# A nanobody against an ABM domain-containing protein

The target was an ABM domain-containing protein from Actinomycetota.

Target sequence: MAVIETHTFRLRAGADEEAFLQTDKLVQTAFIANQPGFVRRTTARGIDREWIVIVLWRSDADATAAAAVPHDSVAAFAGFTEAVATKRYTTLD

Starting nanobody, numbered sequentially along the chain: DVQLQASGGGSVQAGGSLRLSCVASQNLDRLNIMGWYRQVPGSQRERVALILLSVTDYAGSVEGRFTISRDNAKNSIYLQMNNLKPEDSAVYYCRAATVGSYWGQGTQVTVSS

The predicted pose of the binder on its target:
């Protein structure tokens, strides 16, 4: 069963948004595109300074396995963020 | 406040090489994204190369010709530019960013046909 994983967060006070977006691109190109079961990833700016990253995985196991892999780009991404919430949803199709 | 000093620009014939250096005035967090940008008069600055620890990213126009590297012991990044073309002529700026953003003064690169 495919899963959708969401990460909502705010950027830390004083964060350089351009640098955050460059780091977000590195997560995509250097890490997540190479993970087994990866399908799609989208980053969006929300209201009230909130951001969301949405990831589609082929399975729950693939999403869980990717979350366990350390990578420098993911560590740097986390350095920009606060108030992080992660949720996972099973698709009905 | 962090100061960045870029150097190594100059004039070279097409096909030649140059190496740019950028030195930070103090030790930077290893998780800083650092990079090189370039600008010609009348245009916006454009990304050339980025480095975050061992992860690199290049503009398509320079991939395979330019190499970015980082020496944390010297608080420095470098840009090795090979097989230079006249369209690479620009002022080159270094940048360090994480929560804050710092820019160096530019260094001019001029490539003659």
């Amino acid at each position: 069963m495919a899963v959708i994983e969401t990460h909502t967060f705010r950027l830390r006070a004083g964060a350089d948004e351009e640098a955050f977006l460059q780091t977000d691109k590195l997560v995509q190109t250097a890490f997540i595109a190479n993970q087994p079961g990866f399908v799609r990833r989208t980053t969006a700016r929300g209201i009230d300074r909130e951001w969301i990253v949405i990831v589609l995985w082929r399975s729950d196991a693939d999403a869980t396995a990717a979350a366990a892999v350390p990578h420098d780009s993911v560590a740097a991404f986390a350095g920009f963020t606060e108030a992080v919430a992660t949720k996972r949803y099973t698709t009905l199709d | 406040d962090v100061q960045l000093q870029a150097s190594g620009g100059g004039s070279v014939q097409a096909g030649g090489s140059l190496r740019l250096s950028c030195v930070a005035s103090q030790n930077l967090d290893r998780l800083n994204i650092m990079g090189w940008y370039r600008q010609v008069p009348g245009s916006q600055r454009e990304r050339v190369a980025l480095i975050l620890l061992s992860v690199t990213d290049y503009a398509g126009s320079v991939e395979g010709r330019f190499t970015i590297s980082r020496d944390n012991a010297k608080n420095s990044i470098y840009l090795q530019m090979n097989n230079l073309k006249p369209e690479d002529s620009a002022v080159y700026y270094c940048r360090a960013a994480t929560v804050g953003s710092y820019w160096g003064q530019g260094t001019q690169v001029t490539v003659s046909s």

Every structure and binding verdict here came from computational prediction, not measurement.

## Position 34 in CDR1

The first variant carried M34V. The starting nanobody had no reliable pose, so M34 had no assignable contacts. The predicted effect on binding was a large improvement, and this variant became the template, the design on which further swaps were made. V34 made no consistent target contact. This position usually faces a nanobody's core, so valine may have acted indirectly, by changing how the loops sat.

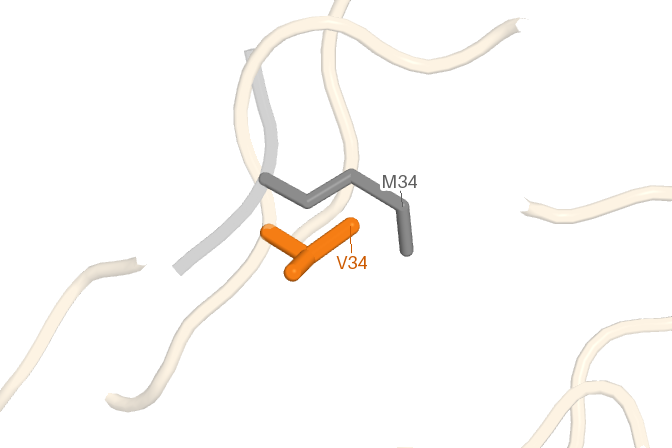
M34V, with no target residue near enough to draw; close-ups show old side chains in gray, new ones in orange and target residues in blue. Only one of the repeated predictions is pictured each time, with dashes for its possible hydrogen bonds; the description keeps to bonds found in a majority of the models.

## CDR2 and the target's Q22, K25 and L26

L52F, S54G and V55R came next. The nanobody's L52 had rested against target Q22 and V55 against target L26, while S54 had no regular partner. It would seem that these swaps left predicted affinity much lower. No dependable pose emerged, perhaps because a bulky ring or a new charge fitted poorly beside L26.

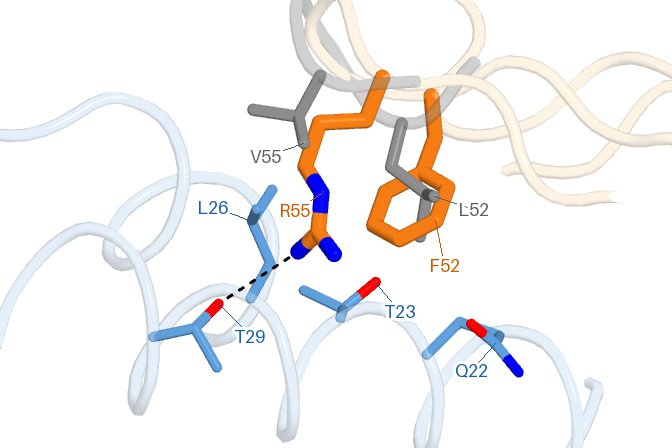
L52F and V55R with target Q22, T23, L26 and T29.

Another variant combined L52N, A97M and G100R. Besides L52's contact with target Q22, A97 had grazed target A19, and G100 target G14 and D16. The computed call on binding was strongly unfavorable. The placement became uncertain, leaving no contacts to explain the loss.

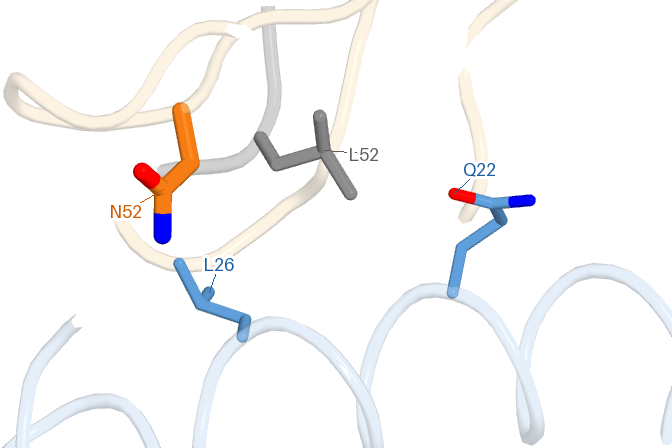
L52N with target Q22 and L26.

L52N and G100R were then joined by D57E, at a position with no lasting target contact. The prediction was a probable improvement, and all three entered the template. N52 hydrogen-bonded to the backbone of target Q22 and lay against L26, E57 formed a salt bridge with target K25, and R100 only brushed target A13, G14 and D16. Glutamate's extra methylene plausibly brought its charge within reach of the lysine. The contrast with the preceding variant pointed to gaining E57, omitting M97, or both.

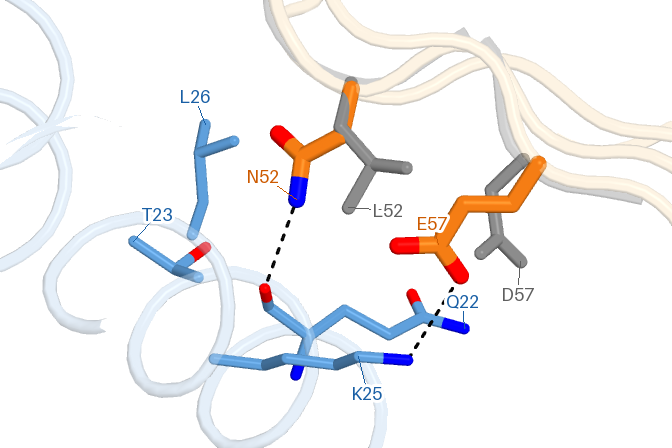
L52N and D57E with target Q22, T23, K25 and L26.

## CDR3 and the surface around the target's D16

I33T, N52R and V99Q were tried together. I33 had packed against target A19 and N52 had bonded to target Q22. V99 had nestled against target A15 and F80, its backbone hydrogen-bonded to that of D16. Modelled affinity appeared to fall sharply, and no credible pose remained. Polar side chains probably suited the two hydrophobic contacts poorly, though R52 could also have contributed.

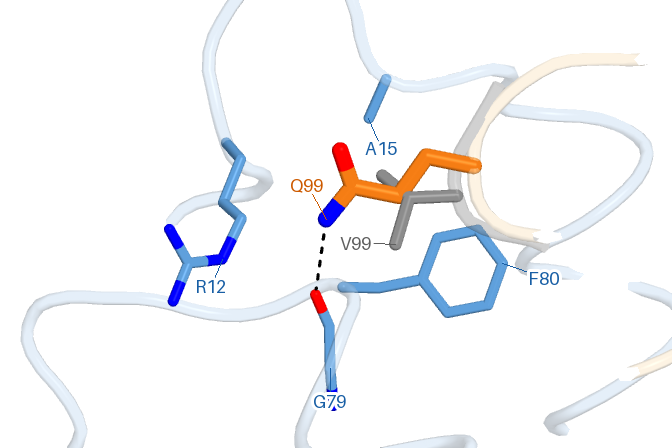
V99Q with target R12, A15, G79 and F80.

The next variant carried N52H, R95V and S101N. While N52 had engaged target Q22 and L26, R95 had formed a salt bridge with target D16 and a hydrogen bond to Q22, and S101 had also bonded to D16. The predicted verdict was highly unfavorable. The complex lost its defined arrangement, possibly because two partners of D16 changed at once.

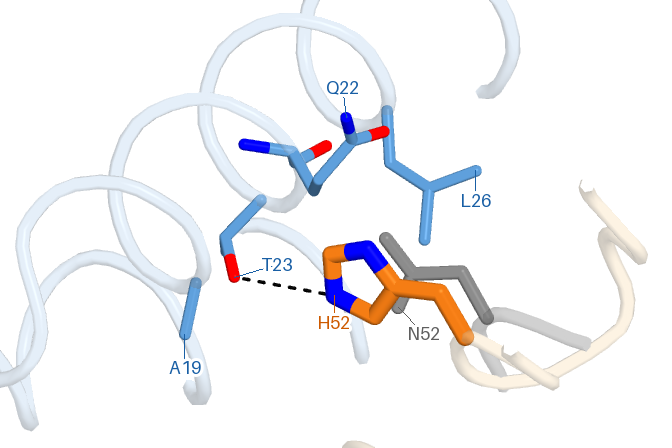
N52H with target A19, Q22, T23 and L26.

R95T alone replaced the arginine linking target D16 and Q22. The modelled result was a severe impairment of binding, with no trustworthy pose. This single swap showed that R95 mattered, presumably because threonine had neither the charge to pair with D16 nor the length to serve both partners.

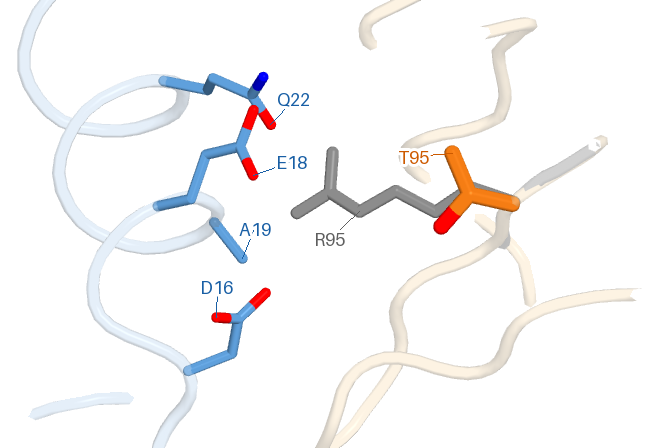
R95T, overlaid on the template's pose, with target D16, E18, A19 and Q22.

L50A, R95N, V99I and S101D followed. L50 had leaned on target Q22, and the other three residues had all engaged target D16. It would seem that this set left predicted affinity far lower. No convincing pose was found. Losing R95 may have sufficed, and D101 would have brought a negative charge close to the target's aspartate.

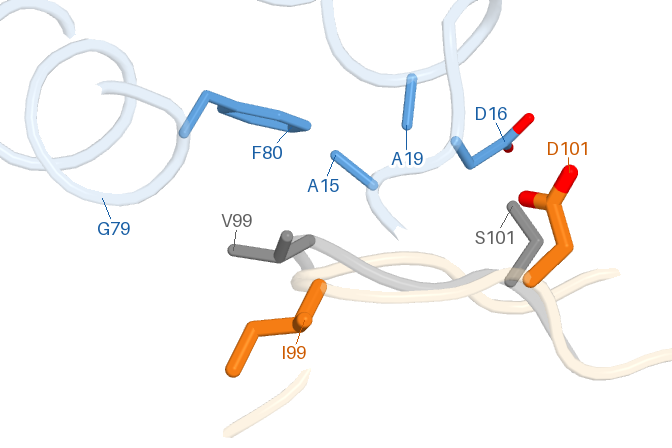
V99I and S101D, overlaid on the template's pose, with target A15, D16, A19, G79 and F80.

## The contacts surrounding the target's Q22

N52H, A97M and T98A formed another variant. N52 had bonded to the backbone of target Q22, while A97 had skimmed target A19, and T98 both A19 and F80. The computed call was strongly unfavorable. H52 bonded to target T23 instead and lay against T23 and L26, M97 pressed on A19, and A98 kept the faint contacts. R95 gained a salt bridge with target E18 but lost its bond to Q22. The nanobody's L50 also lost Q22, and its Y37 stopped packing against E18. The larger side chains may have shifted the nanobody, at a cost the new contacts did not repay.

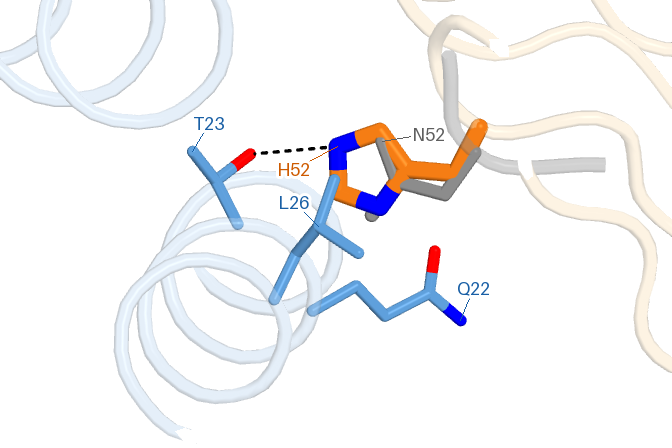
N52H with target Q22, T23 and L26.

E57L replaced the salt-bridge partner of target K25. The prediction was a large impairment of binding. L57 merely grazed target Q22, and both Y37 and R95 lost their hydrogen bonds to that glutamine, although the nanobody's R47 gained a salt bridge with target E18. The E57–K25 pair therefore seemed to help align the neighboring polar contacts.

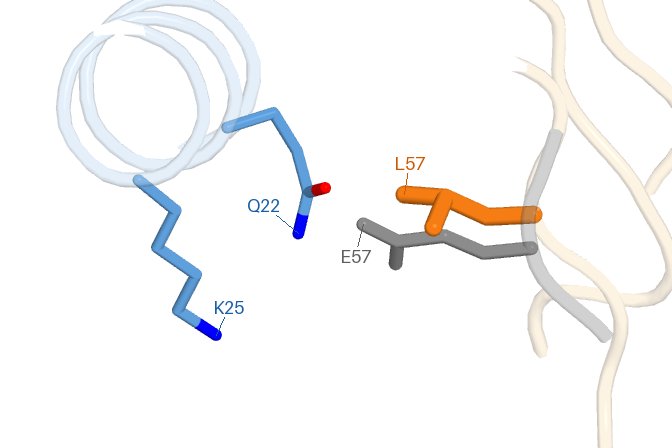
E57L with target Q22 and K25.

## Position 53 and the target's L26, D72 and S73

L50I, L53R and E57Y changed three CDR2 contacts: L50 with target Q22, L53 with target L26, D72 and S73, and E57 with target K25. Predicted affinity appeared much lower, and the pose was unresolved. Any attraction between R53 and D72 evidently did not offset the other changes, including the loss of E57's charge.

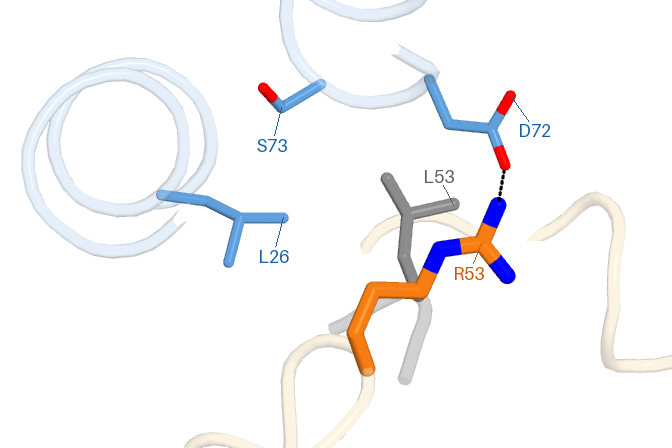
L53R with target L26, D72 and S73.

L50N, L53Q, V55Y and R95N were assessed together. L50 and R95 had met target Q22, R95 also D16, and L53 and V55 had flanked target L26. The modelled call on binding was heavily unfavorable. No reliable complex emerged, but with R95 gone, little could be inferred about the other swaps.

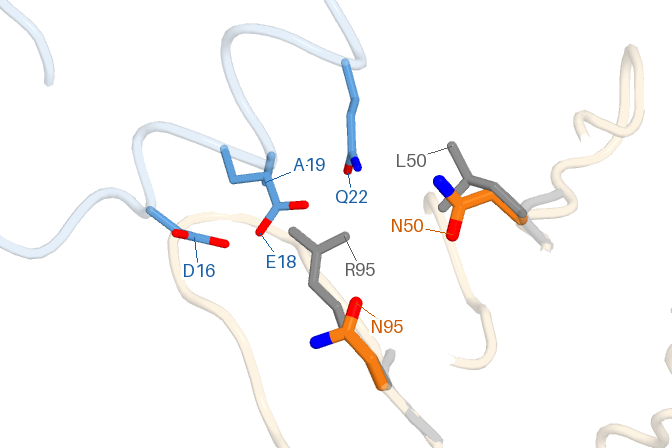
R95N and L50N, overlaid on the template's pose, with target D16, E18, A19 and Q22.

N32K, I33L, L53I and T98I came next. I33 had covered target A19 and L53 had spanned target L26, D72 and S73, while N32 had brushed target A76, and T98 A19 and F80. The predicted outcome was a major impairment, without a settled pose. Leucine and isoleucine branch differently, so shape may have mattered, though the other two swaps were equally possible causes.

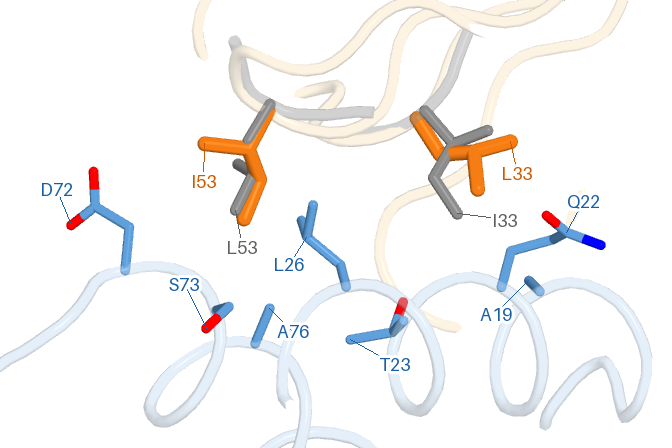
L53I and I33L with target A19, Q22, T23, L26, D72, S73 and A76.

Another variant combined L53A, R95N, T98S and S101P. L53 had lain against target L26, D72 and S73, R95 and S101 had held target D16, and T98 had made only glancing contacts. It would seem that computed affinity ended far lower. The pose was lost, plausibly because alanine offered less packing surface and both side-chain partners of D16 were gone.

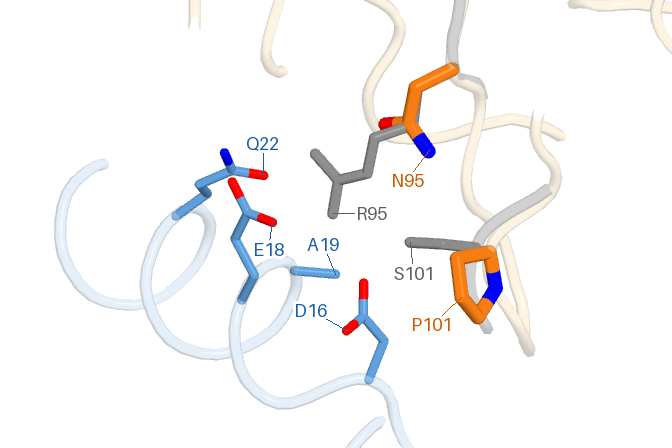
S101P and R95N, overlaid on the template's pose, with target D16, E18, A19 and Q22.

## Position 55 and the neighboring loops

D29S, S54G, V55Y and T98S were introduced together. D29 and S54 had no persistent target partners, V55 had touched target L26, and T98 had skimmed target A19 and F80. The predicted call on binding was favorable, and all four joined the template. Y55 reached across target L26 and A30, and R95 gained packing against target E18, while the other three swaps left their contacts unchanged. The broad ring plausibly covered more nonpolar surface, although its contribution was not isolated. Y55, G54 and S98 had each appeared in a losing variant, showing how companions could obscure an acceptable swap.

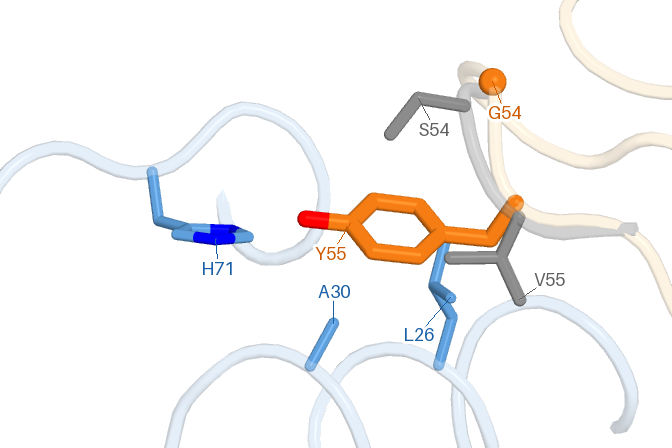
V55Y and S54G with target L26, A30 and H71.

I33V, L50H, L53P and S101A altered the residues that had contacted target A19, Q22, the L26–D72–S73 patch and D16, respectively. The modelled effect on binding was a steep decline, with no firm placement. Proline may have distorted CDR2, and alanine lacked serine's hydrogen-bonding hydroxyl.

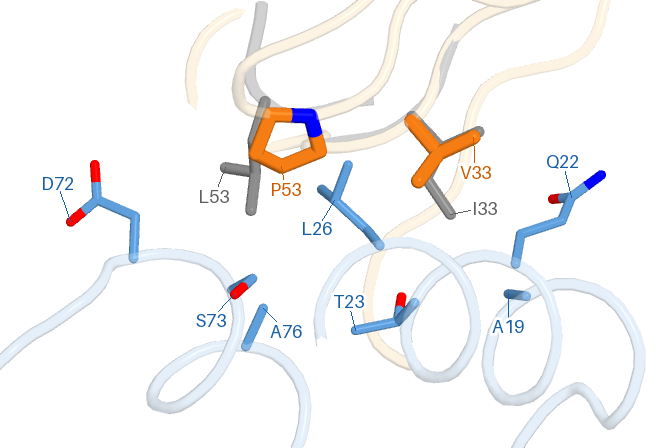
L53P and I33V, overlaid on the template's pose, with target A19, Q22, T23, L26, D72, S73 and A76.

Y55H, R95G and S98T changed the ring on target L26 and A30, the arginine on target D16, E18 and Q22, and a light contact with target A19 and F80. Predicted affinity appeared far lower, and no dependable pose survived. Earlier templates had accommodated T98, and the loss of R95 was the likeliest cause.

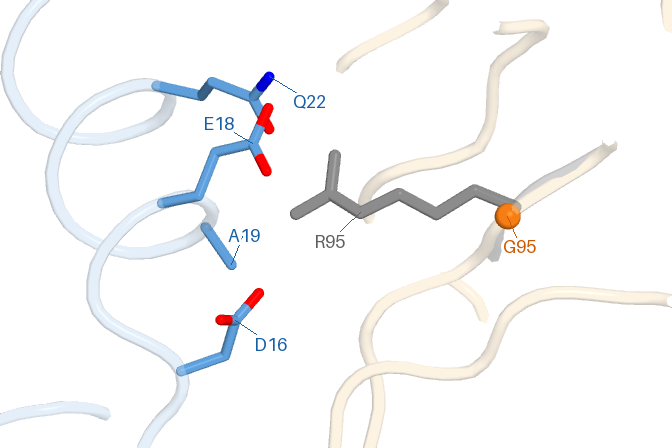
R95G, overlaid on the template's pose, with target D16, E18, A19 and Q22.

## What the target favored

The best design carried D29S, M34V, L52N, S54G, V55Y, D57E, T98S and G100R. It had a confidently modelled interface and was predicted to bind far better than the start.

Final nanobody: DVQLQASGGGSVQAGGSLRLSCVASQNLSRLNIVGWYRQVPGSQRERVALINLGYTEYAGSVEGRFTISRDNAKNSIYLQMNNLKPEDSAVYYCRAASVRSYWGQGTQVTVSS

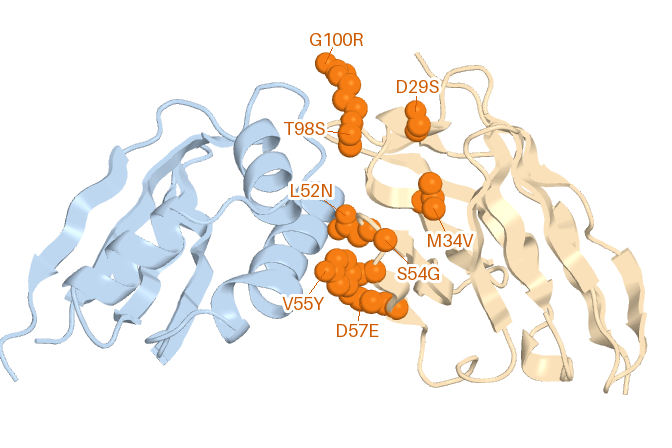
The final complex, with the target in pale blue, the nanobody in pale orange and side chains differing from the start as orange spheres.

The predictions favored two charged anchors on the nanobody, each supported by a single swap: R95 for target D16 and Q22, and E57 for target K25. Valine was preferred to methionine at 34, despite making no steady contact. Around the anchors, the favored design placed small polar residues, N52 at the backbone of target Q22 and S101 at target D16. Framework Y37 hydrogen-bonded to target E18 and Q22, and R47 paired with E18.

The favored packing came from I33 on target A19, L50 on Q22, L53 on L26, D72 and S73, Y55 on L26 and A30, and V99 on A15 and F80. The predictions argued most clearly against removing either anchor's charge or disturbing the bonds to target Q22. They also discouraged residues bulkier than asparagine at 52, methionine at 97, and replacements at 33, 50, 53, 99 or 101, although those swaps were tested only in combination.